Shaping a nanobody against a tapeworm fatty-acid-binding protein

A serine lies on an exposed strand of the target, a cytosolic fatty-acid-binding domain protein from Diphyllobothriidae, offering a small polar side chain beside a patch of leucine and valines. All structures and binding effects described here are predicted by computation, and none has been measured.

Target sequence: MDAFVGSWKLENSVGYEDYLARIGVGLITRKALNGVKPTLTISLLGEKYVMKEESKIKSTVTVFEMGVPFDELTPAGQPVKSVITLEGLEMKQVQTGPLKKIEITRVVDGANLKTVIRVDEITCQRTYMRLM

Starting nanobody: EVQLQASGGGLVQAGGSLRLSCAASGSDFTLFYGAWYRQSPGKERELVAKSLGDLTSYADSVKGRFTISNDAAKNTVDLQMNSLKPEDTAVYYCNAEIITGPRSTGPVEKVWGQGTQVTVSS

A model of the two together, with the target as the first chain:
Amino acid sequence: MDAFVGSWKLENSVGYEDYLARIGVGLITRKALNGVKPTLTISLLGEKYVMKEESKIKSTVTVFEMGVPFDELTPAGQPVKSVITLEGLEMKQVQTGPLKKIEITRVVDGANLKTVIRVDEITCQRTYMRLM
Amino acid sequence: EVQLQASGGGLVQAGGSLRLSCAASGSDFTLFYGAWYRQSPGKERELVAKSLGDLTSYADSVKGRFTISNDAAKNTVDLQMNSLKPEDTAVYYCNAEIITGPRSTGPVEKVWGQGTQVTVSS
């Protein structure tokens, strides 16, 4: 878990617009979201974790415990149940809504945090660079 | 409703130490972010230190002398100030961000404490 702690700046994104469209984000909004490079900060808070993602147009904060289900909204504003776990070197997140299951895997590889989002046949890859 | 209470200010000789404490009170909240600001007469309020969980950042003028700590169990955000200088004289304000209720995400509330005076004599 220590490898994930820190601040990470989005460097590269592939398939994000397709992902956003699949989950129901409208054209104007998904263009705006795909056009920003947010900073993701992960930190410890006792036995909980804080995950904050910030950009010019949006900020989100999640405080969670590993393995404990929590409620959140997708980028389309739809409610899902979410669980985040550590499985080996991977941080895995499963979001379960009424219609879709979204799987998110995060791995730290050197100075990069690599995120893969899967929904249906769509795969989105986002790579963040560690900030010093 | 969550309220912040700042304490620990006072008069101290240059080279001395003070510990400011910012305690959040209320029910069903999680404090995940804390910050300390200061304001001298005739100047704008400036950020001194901030903490998102256990990740911290400091103004250049206080690095190595001040330490911020965020204690989730006590719901406090403290500022340990060592090697104090006359230019550290100011009113210090704490700021926190919290999530209310049992949710892991949701509405973030930003709360300010009352100022506490720190005076460093030469």

Numbering is sequential along each chain rather than by an antibody scheme. The nanobody's CDR2 loop lies along that serine, target Ser43, while CDR1 and CDR3 reach the neighbouring strands. Every substitution is in the nanobody and is made on the best design so far.

The first variant combines Leu31Arg in CDR1 with Gly53Asn in CDR2. Leu31 grazes target Leu45, and Gly53 lies lightly against target Ser43, Leu44 and Leu45. The predicted verdict is greatly reduced binding. No reliable complex emerges. A side chain at 53 may crowd the strand, although the arginine could also be responsible.

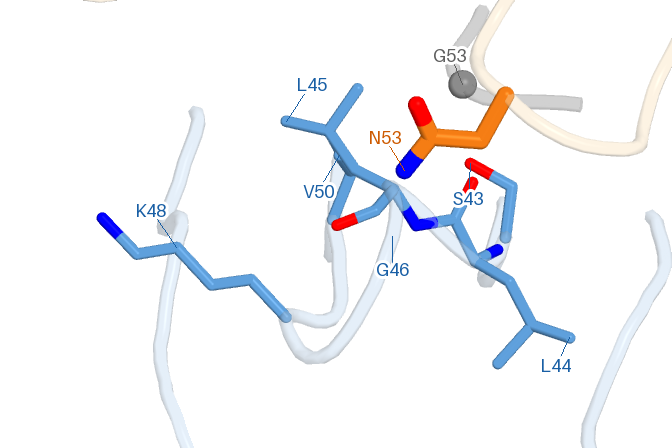
Gly53Asn overlaid on the earlier pose near target Ser43, Leu44 and Leu45, with the old side chain gray, the new one orange and target residues blue. Dashes in these pictures mark polar contacts in a single prediction; the description keeps to bonds found in a majority of the models.

Asp54Trp and Leu55Tyr alter CDR2, where Asp54 packs against target Leu44 and hydrogen-bonds to its backbone, and Leu55 touches target Val5, Gly6 and Ser43. Taken together, they worsen modelled binding severely. The nanobody has no dependable placement, perhaps because adjacent large rings disturb the backbone pairing.

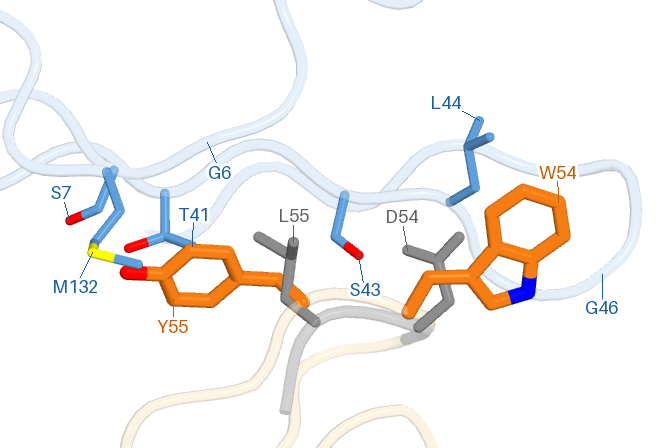
Asp54Trp and Leu55Tyr near target Gly6, Ser43 and Leu44.

Leu52Val shortens a CDR2 residue that rests on target Thr41, Val50 and Lys52 and bonds through its backbone to Ser43. Predicted affinity is similar, and leucine stays. Valine retains Thr41 and the hydrogen bond but loses Val50 and Lys52, suggesting that leucine gains little from touching them.

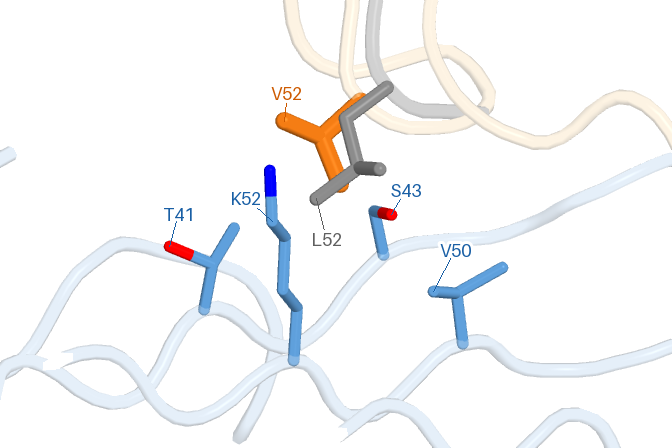
Leu52Val with target Thr41, Ser43, Val50 and Lys52.

Leu52Gln changes the same residue, alongside Thr105Glu in CDR3, where threonine touches target Thr62 and Glu72 and bonds to the backbone of Asp71. For computed binding, the pair is harmful. The pose is uncertain. Glutamine may suit Val50 poorly, or glutamate may be repelled by the nearby acids.

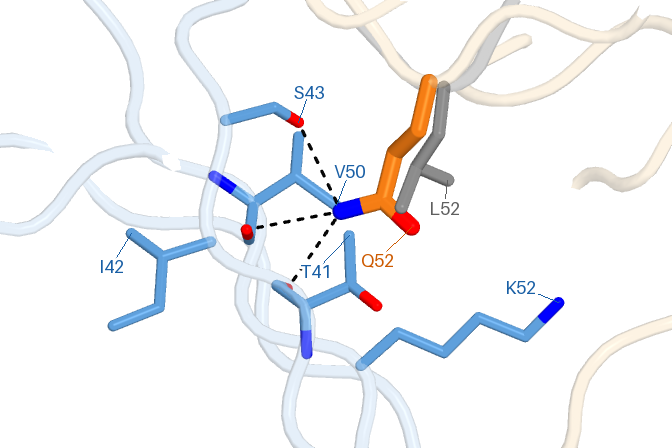
Leu52Gln near target Thr41, Val50 and Lys52.

Leu52Phe puts a ring where leucine meets target Thr41, Val50 and Lys52. The predicted verdict is improved binding, and this becomes the best design so far. Phenylalanine keeps those contacts and also packs on target Ser43, to which the backbones of nanobody Asp54 and Leu55 now bond, although some hydrogen bonds elsewhere disappear. The flat ring probably covers this surface more fully than leucine does.

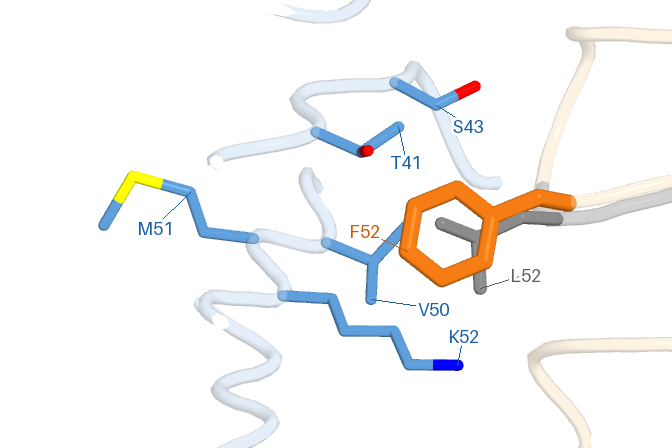
Leu52Phe with target Thr41, Ser43, Val50 and Lys52.

Next come Phe32Ile and Gly53Glu. Phe32, in CDR1, covers target Val50 and Val61, while Gly53 skims Ser43 to Leu45 and Val50. The combination sharply worsens predicted binding. With no trustworthy pose, the loss of the ring cannot be separated from the addition of a charged side chain close to the strand.

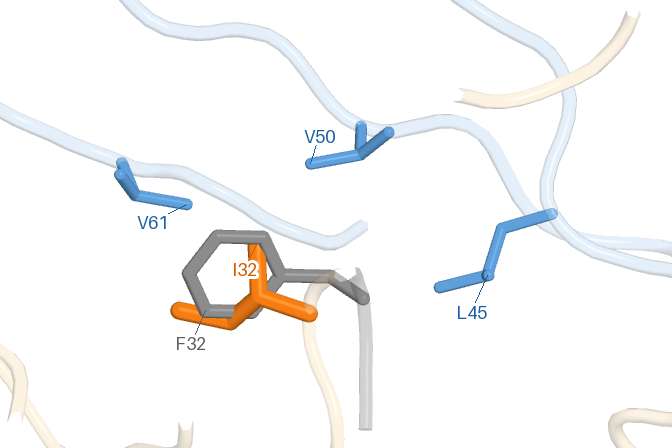
Phe32Ile overlaid on the earlier pose near target Leu45, Val50 and Val61.

Asp54Pro and Leu55Asn replace residues whose backbones bond to target Ser43, with Asp54 also pairing with Leu44 and Leu55 packing on Val5 and Gly6. Expected affinity is far lower. The complex is not convincingly modelled. Proline lacks an amide hydrogen and may break the pairing, while asparagine gives up nonpolar surface.

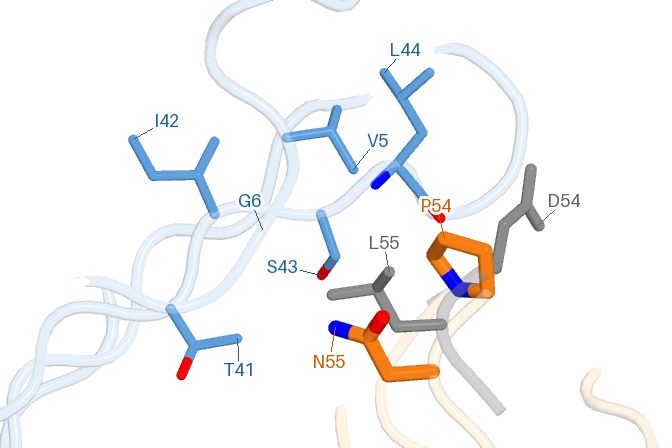
Asp54Pro and Leu55Asn near target Val5, Ser43 and Leu44.

Leu31Tyr and Phe52Trp enlarge both the residue grazing target Leu45 and the ring covering Thr41, Ser43, Val50 and Lys52. For predicted binding, they are very harmful. No clear pose results. Tryptophan may exceed the space available, but the tyrosine leaves the cause open.

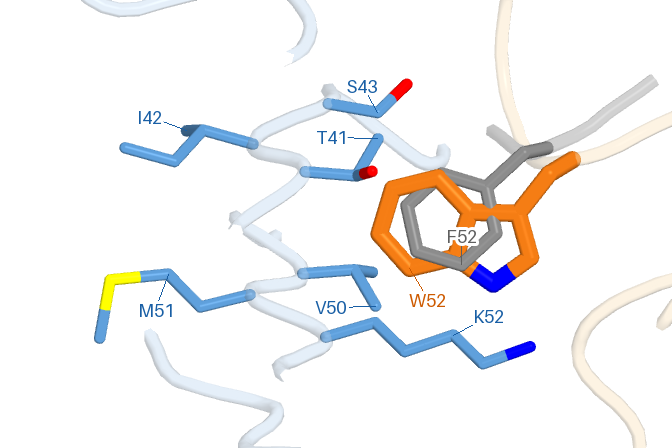
Phe52Trp near target Thr41, Ser43, Val50 and Lys52.

Asp54Ile and Leu55Phe make CDR2 more hydrophobic where it meets target Val5, Gly6, Ser43 and Leu44. The computed verdict is reduced binding. Ile54 preserves the backbone pairing, and Phe55 reaches target Thr41 and Met132 but loses its backbone bond to Ser43. The wider packing may not repay that loss.

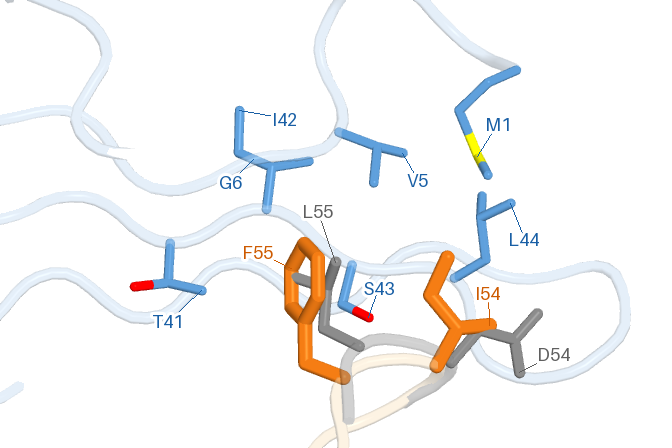
Asp54Ile and Leu55Phe with target Val5, Thr41, Ser43 and Leu44.

Consider Leu31Lys with Thr105Ile, at residues that respectively brush target Leu45 and pack on Thr62. They greatly worsen modelled binding. No credible arrangement is found. A charge beside Leu45 or the loss of a hydroxyl among polar neighbours could each be at fault.

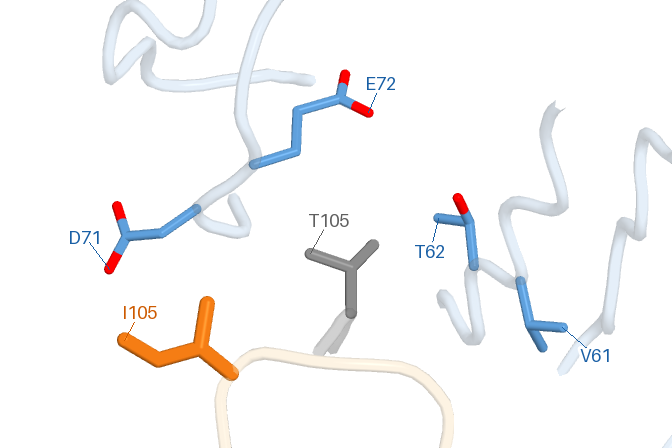
Thr105Ile overlaid on the earlier pose near target Thr62, Asp71 and Glu72.

Phe52Leu removes the ring over target Thr41, Ser43, Val50 and Lys52, while Asp54Phe adds one at the residue paired with Leu44. Predicted affinity is much lower. The backbone bonds survive and nanobody Glu97 gains a salt bridge to target Lys52, but Leu52 no longer packs on Ser43. Undoing the earlier gain probably explains part of the decline, and Phe54 may add to it.

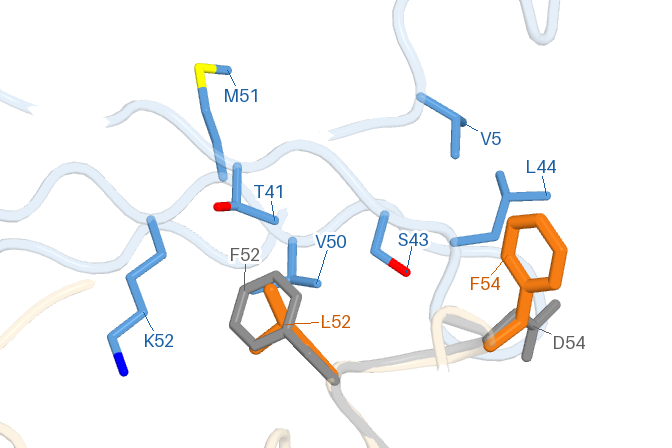
Phe52Leu and Asp54Phe with target Ser43, Leu44, Val50 and Lys52.

Phe32Asn replaces the ring on target Val50 and Val61, and Ser104Asp replaces a CDR3 residue that bonds to the backbone of target Val63 and touches Phe70. For expected binding, the pair is severely harmful. The pose cannot be trusted. Plausibly, neither an amide nor a carboxylate suits these nonpolar partners.

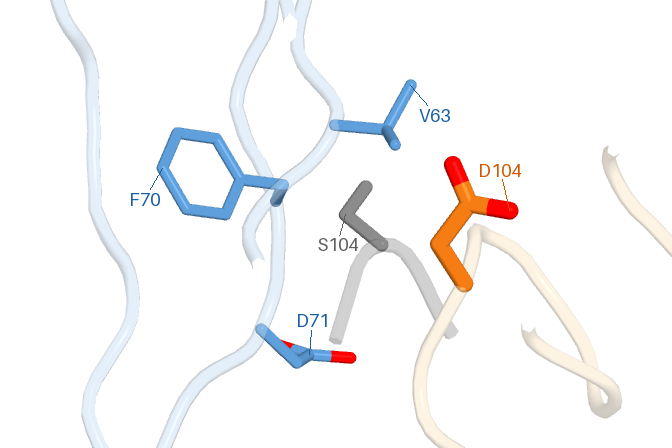
Ser104Asp overlaid on the earlier pose near target Val63, Phe70 and Asp71.

Thr30Lys changes a CDR1 residue now resting on target Val63. The predicted verdict is reduced binding. Lysine keeps that contact, and the bridge between nanobody Glu97 and target Lys52 appears again, so the contacts do not explain the decline. Repulsion from nearby target Lys48 is one possibility.

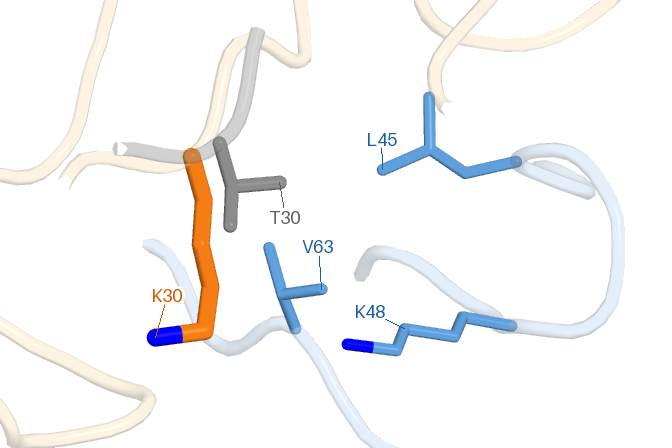
Thr30Lys with target Leu45, Lys48 and Val63.

Asp54Arg reverses the charge of the residue bonded to target Ser43 and Leu44, while Thr100Leu alters a CDR3 position without stable target contact. The pair improves computed binding and is carried forward. Arg54 keeps the same contacts, and Leu100 makes no lasting ones. Attraction to nearby target Asp2 may help, but neither substitution is tested alone.

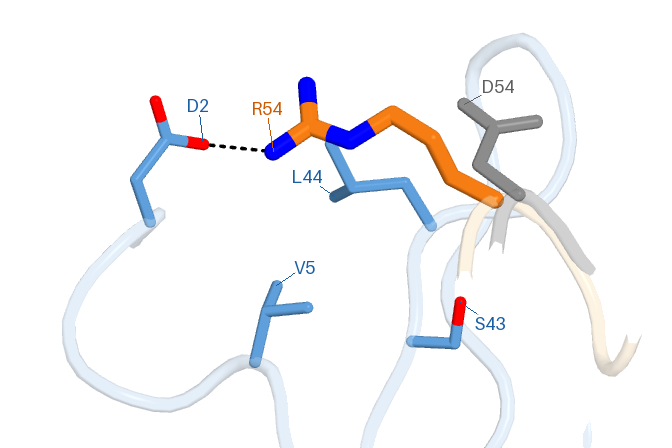
Asp54Arg with target Asp2, Ser43 and Leu44.

Ser104Ala removes the hydroxyl from the residue bonded to target Val63 and touching Phe70. Predicted affinity is similar, and serine is retained. Alanine keeps the backbone pairing and the packing, so the lost side-chain hydrogen bond seems dispensable.

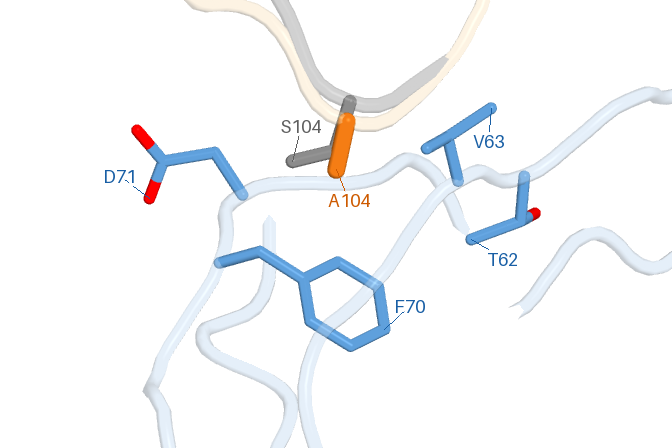
Ser104Ala with target Val63 and Phe70.

Thr30Ile makes the residue on target Val63 more hydrophobic. For modelled binding, it is inconsequential, and threonine stays. Isoleucine keeps the same contact, suggesting that either uncharged, branched side chain suffices.

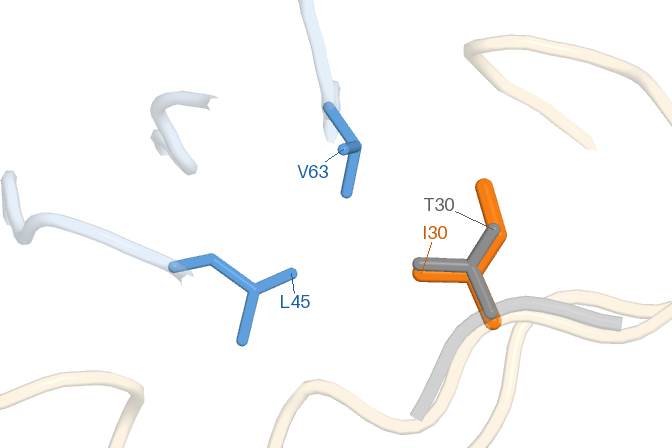
Thr30Ile with target Leu45 and Val63.

Ile99Leu and Glu109Asp are conservative CDR3 substitutions, at a residue touching target Val61 and one without persistent target contact. The predicted verdict is improved binding, and both are kept. Leu99 spans target Val61 and Val63, while Asp109 still makes no steady contact. Nanobody Phe32 gains target Leu45, Phe52 gains Ile42, and Thr105 bonds to Thr62, while Ser104 loses its side-chain bond. Leucine may fit the valines better, though aspartate could also influence the loop.

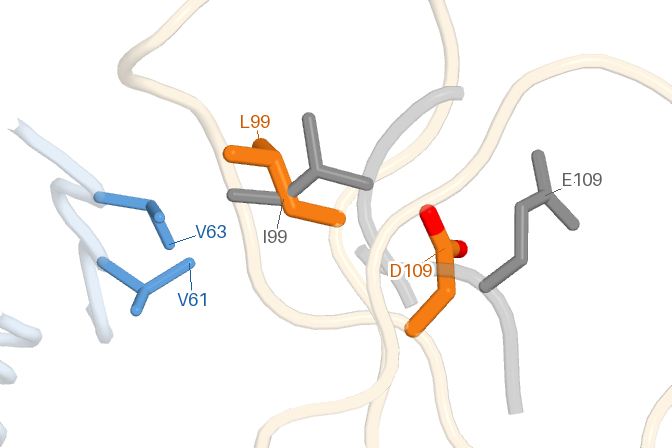
Ile99Leu and Glu109Asp, with target Val61 and Val63.

The best design overall carries Leu52Phe, Asp54Arg, Ile99Leu, Thr100Leu and Glu109Asp. It is predicted to bind far better than the starting nanobody, and its interface is modelled with confidence.

Final nanobody: EVQLQASGGGLVQAGGSLRLSCAASGSDFTLFYGAWYRQSPGKERELVAKSFGRLTSYADSVKGRFTISNDAAKNTVDLQMNSLKPEDTAVYYCNAEILLGPRSTGPVDKVWGQGTQVTVSS

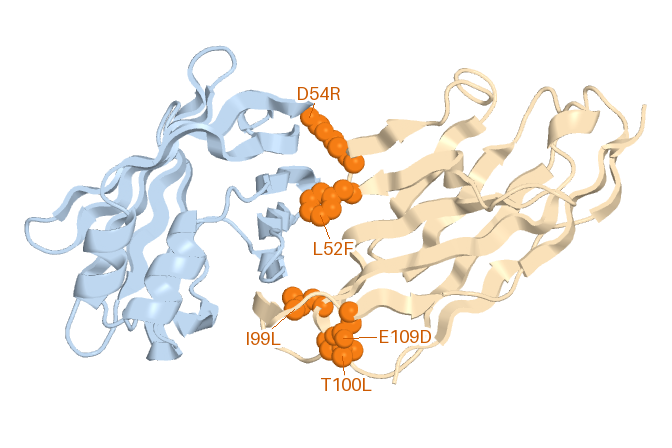
The final complex, with the target pale blue, the nanobody pale orange and the substituted side chains as orange spheres.

The predictions favor a binder that pairs its backbone with the target's strands and covers the nonpolar surface between them. Nanobody positions 52, 54 and 55 bond along target Ser43 and Leu44, while 104 and 106 pair with Val63 and Val61. The clearest side-chain preference is phenylalanine at 52, over target Thr41, Ser43, Val50 and Lys52. Nonpolar Phe32 and Leu99 cover the target's valine patch, and Leu55 rests on Gly6 and Met132. Serine or alanine serves at 104, and threonine or isoleucine at 30. In the final model, nanobody Arg54 and Glu97 form salt bridges with target Asp2 and Lys52, though neither bridge is shown to help independently.

The predictions argue against lysine at 30. More tentatively, since these substitutions come only in pairs, they discourage replacing Leu31, Phe32, Gly53, Leu55 or Thr105, placing tryptophan or glutamine at 52, putting proline or a bulky hydrophobic residue at 54, and introducing an acid at 104.